# Side-chain preferences of a minibinder against a plant MSP domain

A leucine flanked by lysines marks the binding site on the MSP domain of Arabidopsis thaliana vesicle-associated protein 1-1. It offers a hydrophobic foothold on an otherwise largely polar surface of strands and loops.

Target sequence: LLTVEPLDLQFPFELKKQISCSLYLTNKTDNNVAFKVKTTNPKKYCVRPNTGVVLPRSTCEVLVTMQAQKEAPSDMQCKDKFLLQGVIASPGVTAKEVTPEMFSKEAGHRVEETKLRVTYV

Starting minibinder, 80 residues: GLSPEEEEDFFFYAELEIQEVKEQPGGEEEFREFMRRFVRRNAHYVTTRRMKRRFRRMLRELFREFMYDYRKDMFEKFLQ

Folding the sequences together gives this model.
């Protein structure tokens, strides 16, 4: 449904600074595609927007900001991960109307998922 | 058993579910129901002693965060 670039979110790590990385979602379909961005560490990251709708054949930019860190890991490796979920949305569905139920596989929705890594550079 | 990649993938998705419930906290009853369903859904993937230990730790930490007054013995009783 969506082409997600990059799959490896690279943060030029500096202590006591907010650092941003851009994520680009390209809708290759003729349908609206709703998306949701999840992370294993939501207190550490601000994702804007974290839900939305990508119009047919369009690209959406998602800004991922890592909050200021007081310490660096000794091995300079990040264990945090992100998941991008995408589903077909009905015509006219706005980002405001995107609900958590739309991304429920248990409700029978076809949810495509893309795992994203985090690398400190 | 699961490969190392499959094991890591399991805990990745399990952790995401935990973070999602933290963002949409319900009452104690909703939390307890979530915990039961979460364990039931995931139990068959937790086959090794190492995985069981890690999974129980994950549940204990979540339980502590949502149930500040809960004692350790209440958590143990829930897992039985």

All structures and binding outcomes described here are computed, not measured.

The binder lays its first helix across the site, with F12, Y13 and L16 gathered around that leucine, target L83. Each variant is compared with the template, the best design so far. Swaps always refer to binder residues.

## 1. F12W+Y13L

In the starting design, F12 nestles among target T40, K81, F82, L83 and K115, while Y13 rests on target L83 and hydrogen-bonds to E113. Predicted affinity is lower after the swaps. The binder cannot be placed reliably, so contacts offer no explanation.

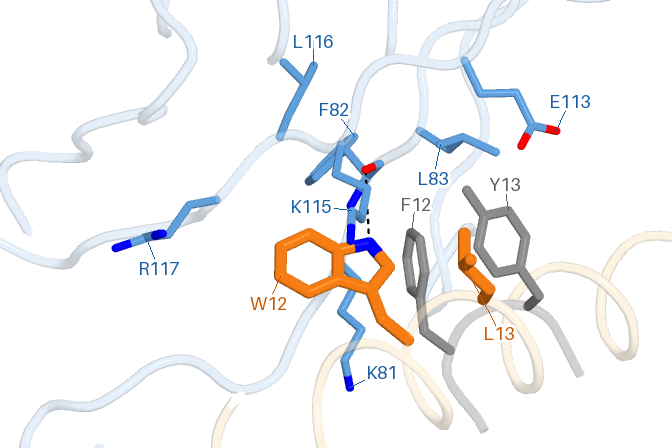
F12W+Y13L, with old side chains in gray, new ones in orange and target residues, including K81, L83 and E113, in blue. Dashes in these pictures mark polar contacts in a single prediction; some don't hold up in repeat predictions, and the text doesn't count them.

## 2. L16I+E23N

Binder L16 lies against target K38, T39, T40 and L83; farther along helix 1, E23 only grazes target P42. This variant has lower predicted affinity. Its binding geometry is uncertain, and neither swap can be singled out.

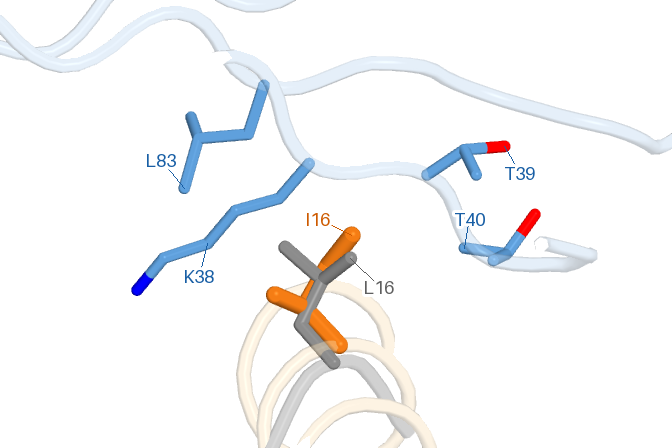
L16I beside target K38, T39, T40 and L83.

## 3. L16I+E23Q

The same leucine swap now accompanies glutamine in place of the glutamate grazing target P42. Predicted affinity is higher, and this variant becomes the template. I16 keeps the leucine's partners and Q23 settles against P42, although binder E20 loses its salt bridge to target K38. Only position 23 differs from variant 2, suggesting that glutamine's extra methylene provides reach that asparagine lacks.

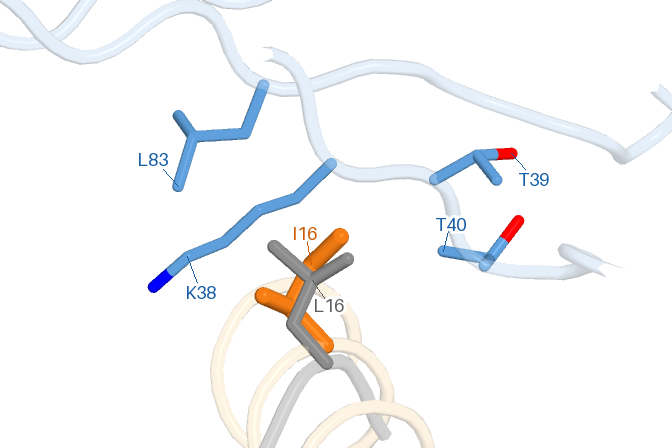
L16I with target K38, T39, T40 and L83.

## 4. D9E+I16N

On helix 1, D9 forms a salt bridge with target K115, and I16 sits between target L83 and the K38–T40 stretch. The pair gives far lower predicted affinity, with no dependable pose. A polar amide may suit the snug position 16 poorly, though the longer acid could also contribute.

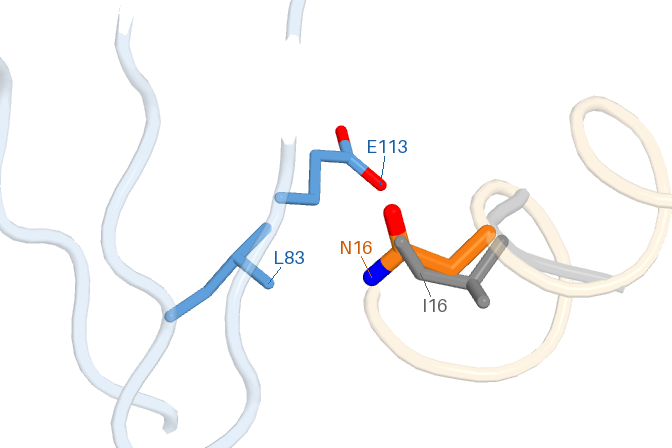
I16N near target L83 and E113, with the old binder laid onto the new pose.

## 5. E15M+Y68R

Binder E15 leans on target T40, whereas Y68 in helix 3 has no lasting partner on the target. Predicted affinity is far higher, and both swaps enter the template. M15 still touches T40, binder Q19 gains a hydrogen bond to the T40 backbone, and binder D69 pairs with target K43, despite R68 bringing positive charge near that lysine. Methionine may cover threonine's methyl group better than glutamate does, but its share of the gain is unresolved.

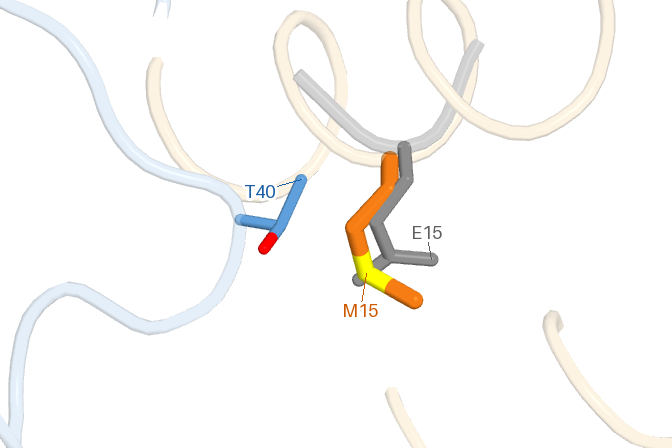
E15M beside target T40.

## 6. Y13N+Q23F

These swaps replace the ring lying on target L83 and E113 and the glutamine resting on target P42. The result is much lower predicted affinity, and no reliable complex emerges. Lost aromatic cover over L83 and excess bulk beside P42 are both plausible causes.

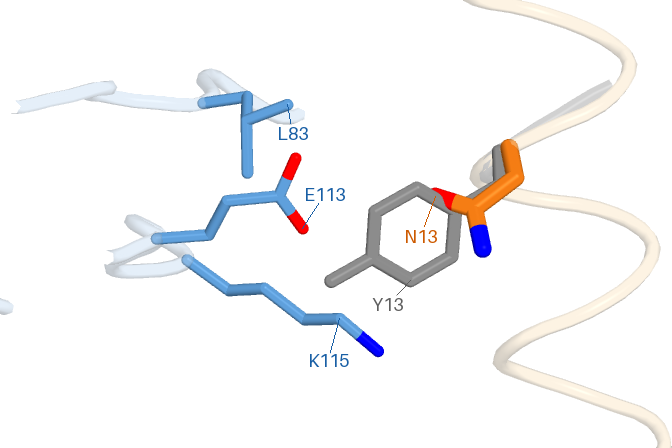
Y13N with target L83, E113 and K115.

## 7. G26P+Y45K

Neither G26, in the loop after helix 1, nor Y45, in helix 2, steadily touches the target. Predicted affinity is far lower. The new residues also stay clear, yet binder Y13 and Q19 lose their hydrogen bonds and D69 its salt bridge, while binder R37 pairs with target E106. An indirect shift in the binder's seating seems likely.

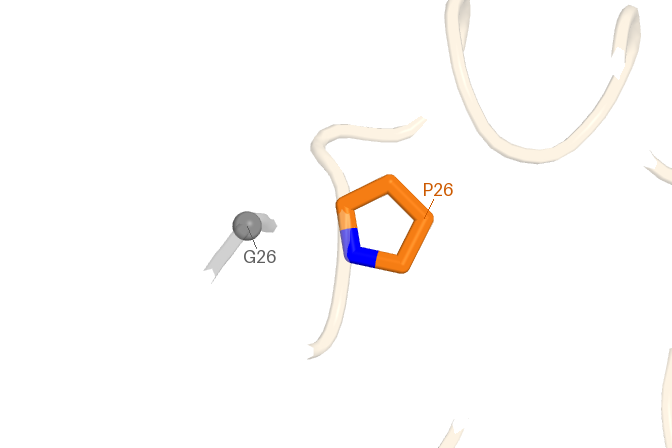
G26P, with no target residue close enough to draw.

## 8. Y13F+R68D

This variant removes the hydroxyl that bonds to target E113 and reverses the charge near target K43. Predicted affinity is essentially unchanged, and the template stands. F13 contacts target L83, E113 and K115, while D68 finds no steady partner. The ring may matter more than its hydroxyl, unless relief of charge repulsion masks a loss.

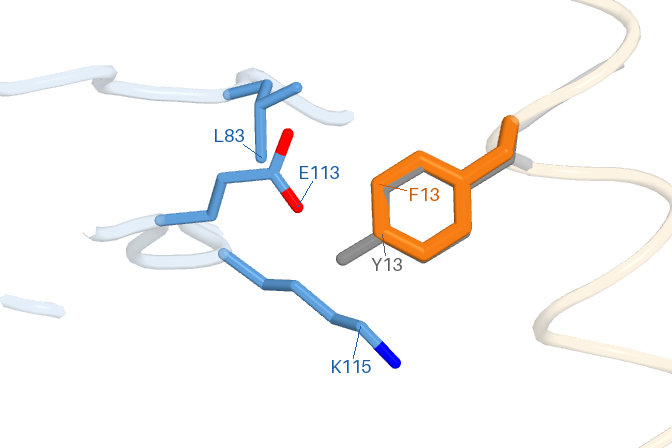
Y13F beside target L83, E113 and K115.

## 9. F12M+I16L

Both F12 and I16 touch target T40 and L83 in the template. Swapping them leaves predicted affinity about the same, and neither swap is kept. L16 retains the isoleucine's partners and binder E20 regains its bridge to target K38, but M12 reaches only target K81 and K115. Either branched hydrophobic residue appears acceptable at position 16.

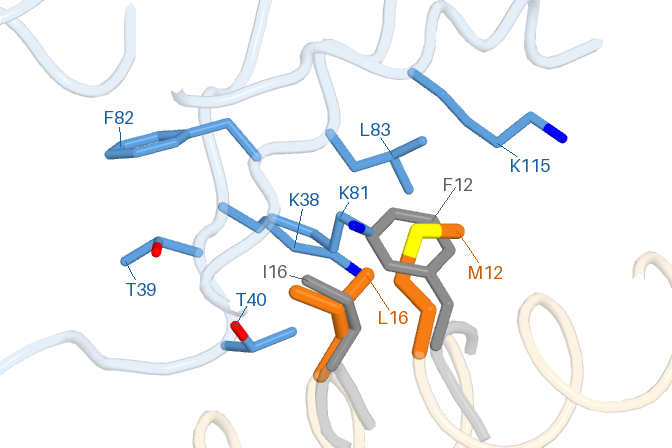
F12M+I16L among target K38, T40, K81, L83 and K115.

## 10. M15L+Q19Y

Binder M15 rests on target T40, while Q19 bonds to that residue's backbone and touches target P42. Much lower predicted affinity follows. L15 and Y19 keep the same neighbors, but the hydrogen bond disappears and binder Q23 leaves P42. Tyrosine probably cannot reproduce the amide's geometry, and a new bridge from binder E65 to target K43 evidently fails to compensate.

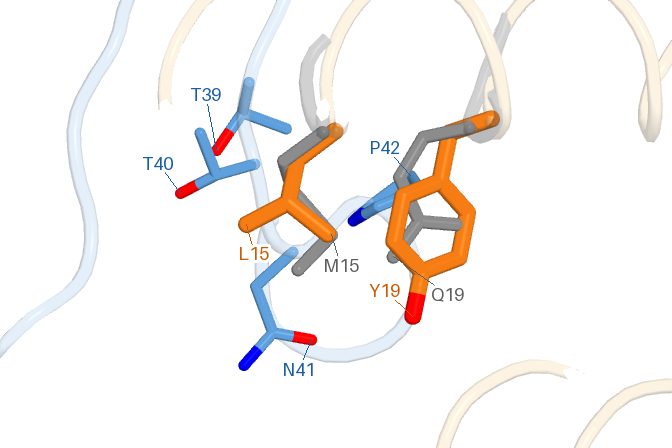
M15L+Q19Y near target T39, T40, N41 and P42.

## 11. F12M+F75L

F12 spans the target surface from T40 to K115, whereas F75 in helix 3 lies outside the interface. Predicted affinity barely moves, so the template is retained. M12 again touches only target K81 and K115, and L75 remains unengaged. Binder D9 now nestles against K115 and E20 switches its bridge from target K36 to K38, adjustments that may offset the missing ring.

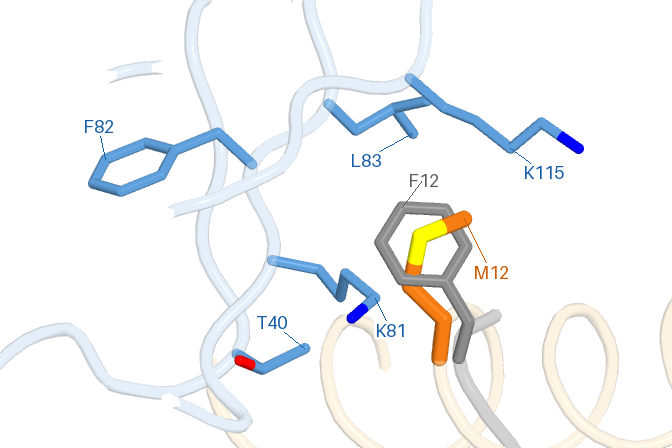
F12M with target T40, K81, F82, L83 and K115.

## 12. E20Y+D69L

Binder E20 and D69 form salt bridges with target K36 and K43, respectively. With both replaced, predicted affinity is far lower and the pose is unresolved. Removing acids that face a lysine-rich surface probably sacrifices electrostatic attraction.

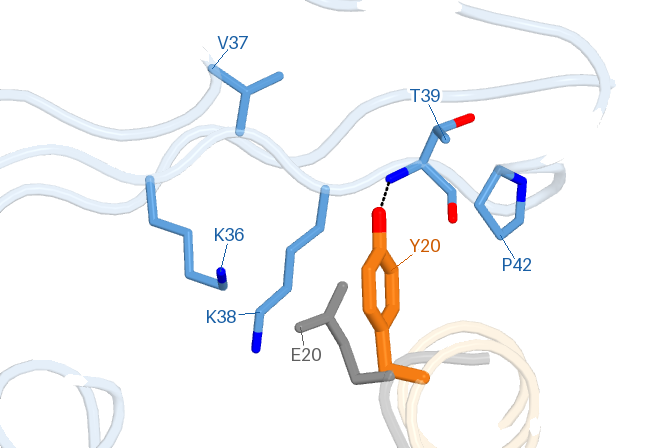
E20Y near target K36, K38 and P42.

## 13. Q19L+R68D

Q19 hydrogen-bonds to the target's T40 backbone, and R68 lies near target K43. This combination has much lower predicted affinity. L19 touches target T40 and P42, but its side chain cannot hydrogen-bond, and binder Y13, I16 and Q23 all lose interactions. Because R68D is tolerated in variant 8, losing the glutamine is the likelier cause.

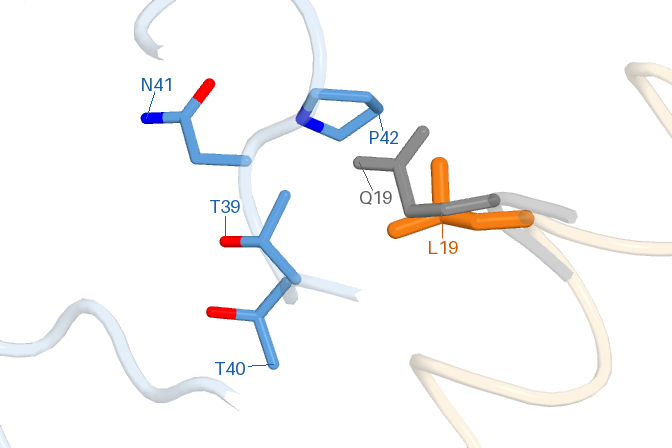
Q19L beside target T39, T40, N41 and P42.

## 14. G26P+D73R

Loop residue G26 and helix 3 residue D73 make no persistent target contact. Predicted affinity is higher, making this the new template. Neither replacement engages the target, and an added contact between binder E65 and target K43 hardly explains the gain. In hindsight, the loss in variant 7 probably reflects Y45K or its combination with proline.

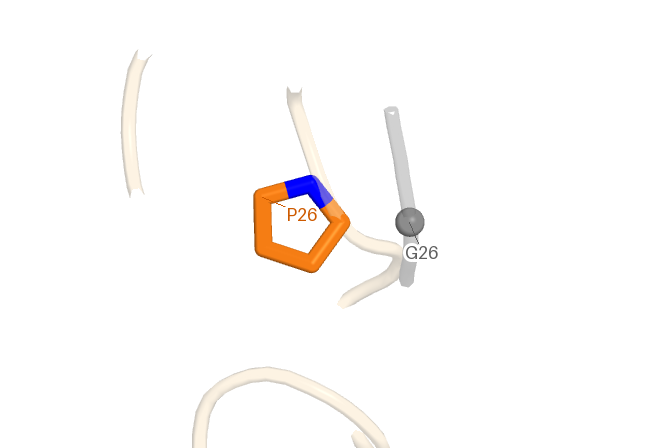
G26P, with no target residue near enough to appear.

## 15. Y13R+L62R

Y13 now lies against target L83, E113 and K115, while L62 in helix 3 has no steady target partner. The swaps yield lower predicted affinity. R62 stays unengaged; R13 bridges to E113 but leaves L83 and approaches target K105 and K115. Repulsion and lost packing plausibly outweigh the new ion pair.

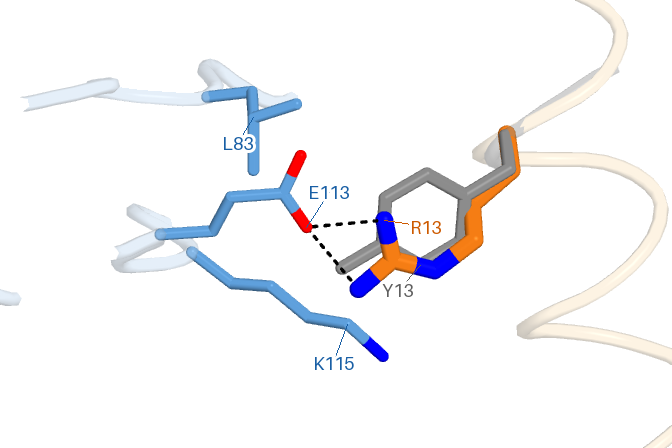
Y13R with target L83, E113 and K115.

## 16. F12M+M35L

F12, whose partners include target T40, F82 and L83, changes alongside M35, a helix 2 residue outside the interface. Here predicted affinity is lower. M12 keeps only target K81 and K115, L35 adds no contact, and binder Y13, I16 and Q19 lose some packing. Since methionine is tolerated in variants 9 and 11, M35L or the altered template may be responsible.

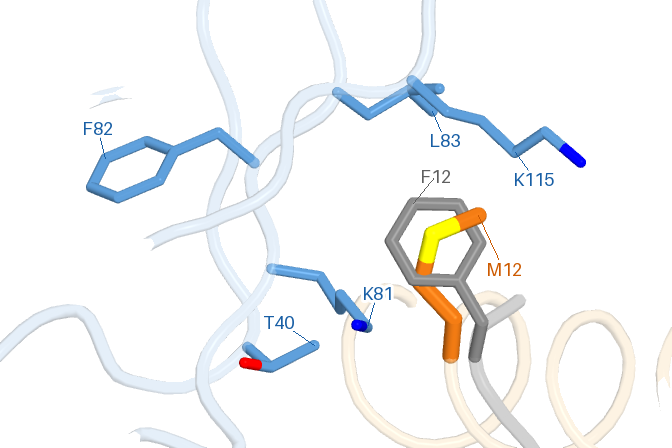
F12M among target T40, K81, F82, L83 and K115.

## 17. F12Y+E20Q

One swap adds a hydroxyl to the ring beside target F82 and L83; the other neutralizes the acid paired with target K36. Predicted affinity is far lower, and no trustworthy pose results. The hydroxyl may be hard to accommodate, while the loss of charge echoes variant 12.

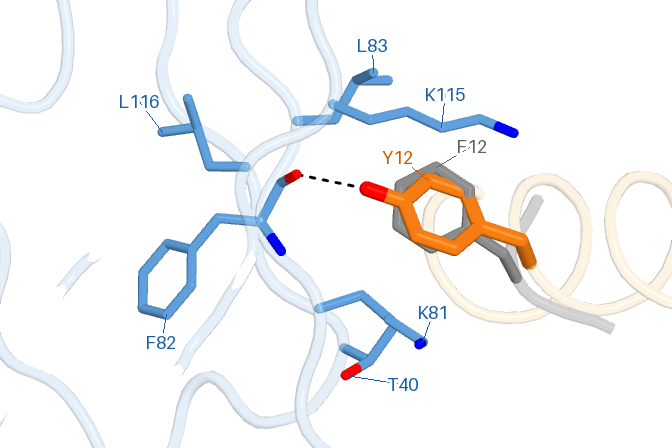
F12Y near target T40, K81, F82, L83 and K115.

## 18. F12W+M15N

Binder F12 and M15 both touch target T40, with F12 extending to target L83 and K115. Their replacement gives much lower predicted affinity. Without a dependable pose the cause is uncertain, but tryptophan may be too large, consistent with variant 1, and asparagine too short and polar to cover T40.

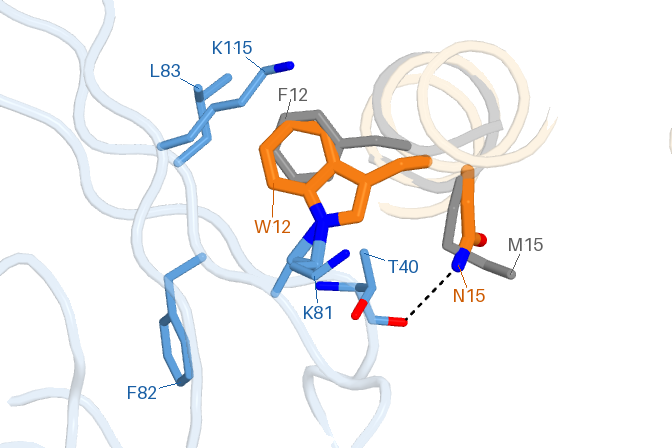
F12W+M15N with target T40, K81, F82, L83 and K115.

## What the target wants from a binder

The best design is variant 14, carrying E15M+L16I+E23Q+G26P+Y68R+D73R. Its predicted affinity is far higher than that of the starting design, and its interface is modelled with confidence.

Final sequence: GLSPEEEEDFFFYAMIEIQEVKQQPPGEEEFREFMRRFVRRNAHYVTTRRMKRRFRRMLRELFREFMRDYRKRMFEKFLQ

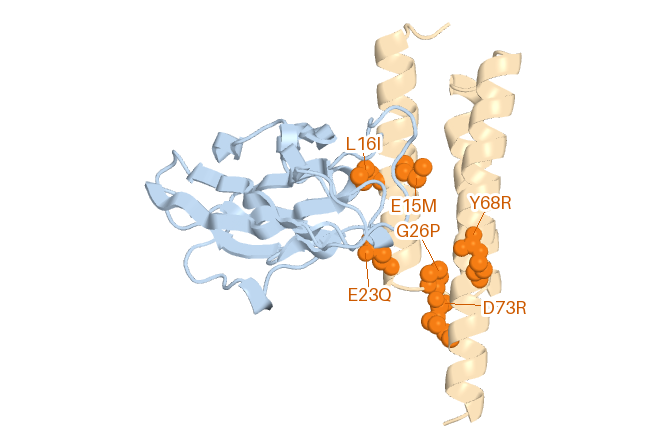
The final complex, with the target pale blue, the binder pale orange and side chains that differ from the start as orange spheres.

The predictions favor a helix that surrounds target L83 with hydrophobic side chains: phenylalanine at binder position 12, tyrosine or phenylalanine at 13, and isoleucine or leucine at 16. Methionine at 12 covers less of the site and is tolerated in some combinations. Around target T40 and P42, the favored set is methionine at 15, glutamine at 19 for the backbone hydrogen bond, and glutamine at 23 for reach. Acids at binder positions 9, 20 and 69 complement target K115, K36 and K43.

The predictions disfavor variants with larger rings at 12, nonaromatic residues at 13, asparagine at 15, 16 or 23, or loss of the amide at 19 or the acid at 20. Because the swaps come in pairs, most of these preferences remain inferences, and changes outside the interface can also move predicted affinity in either direction.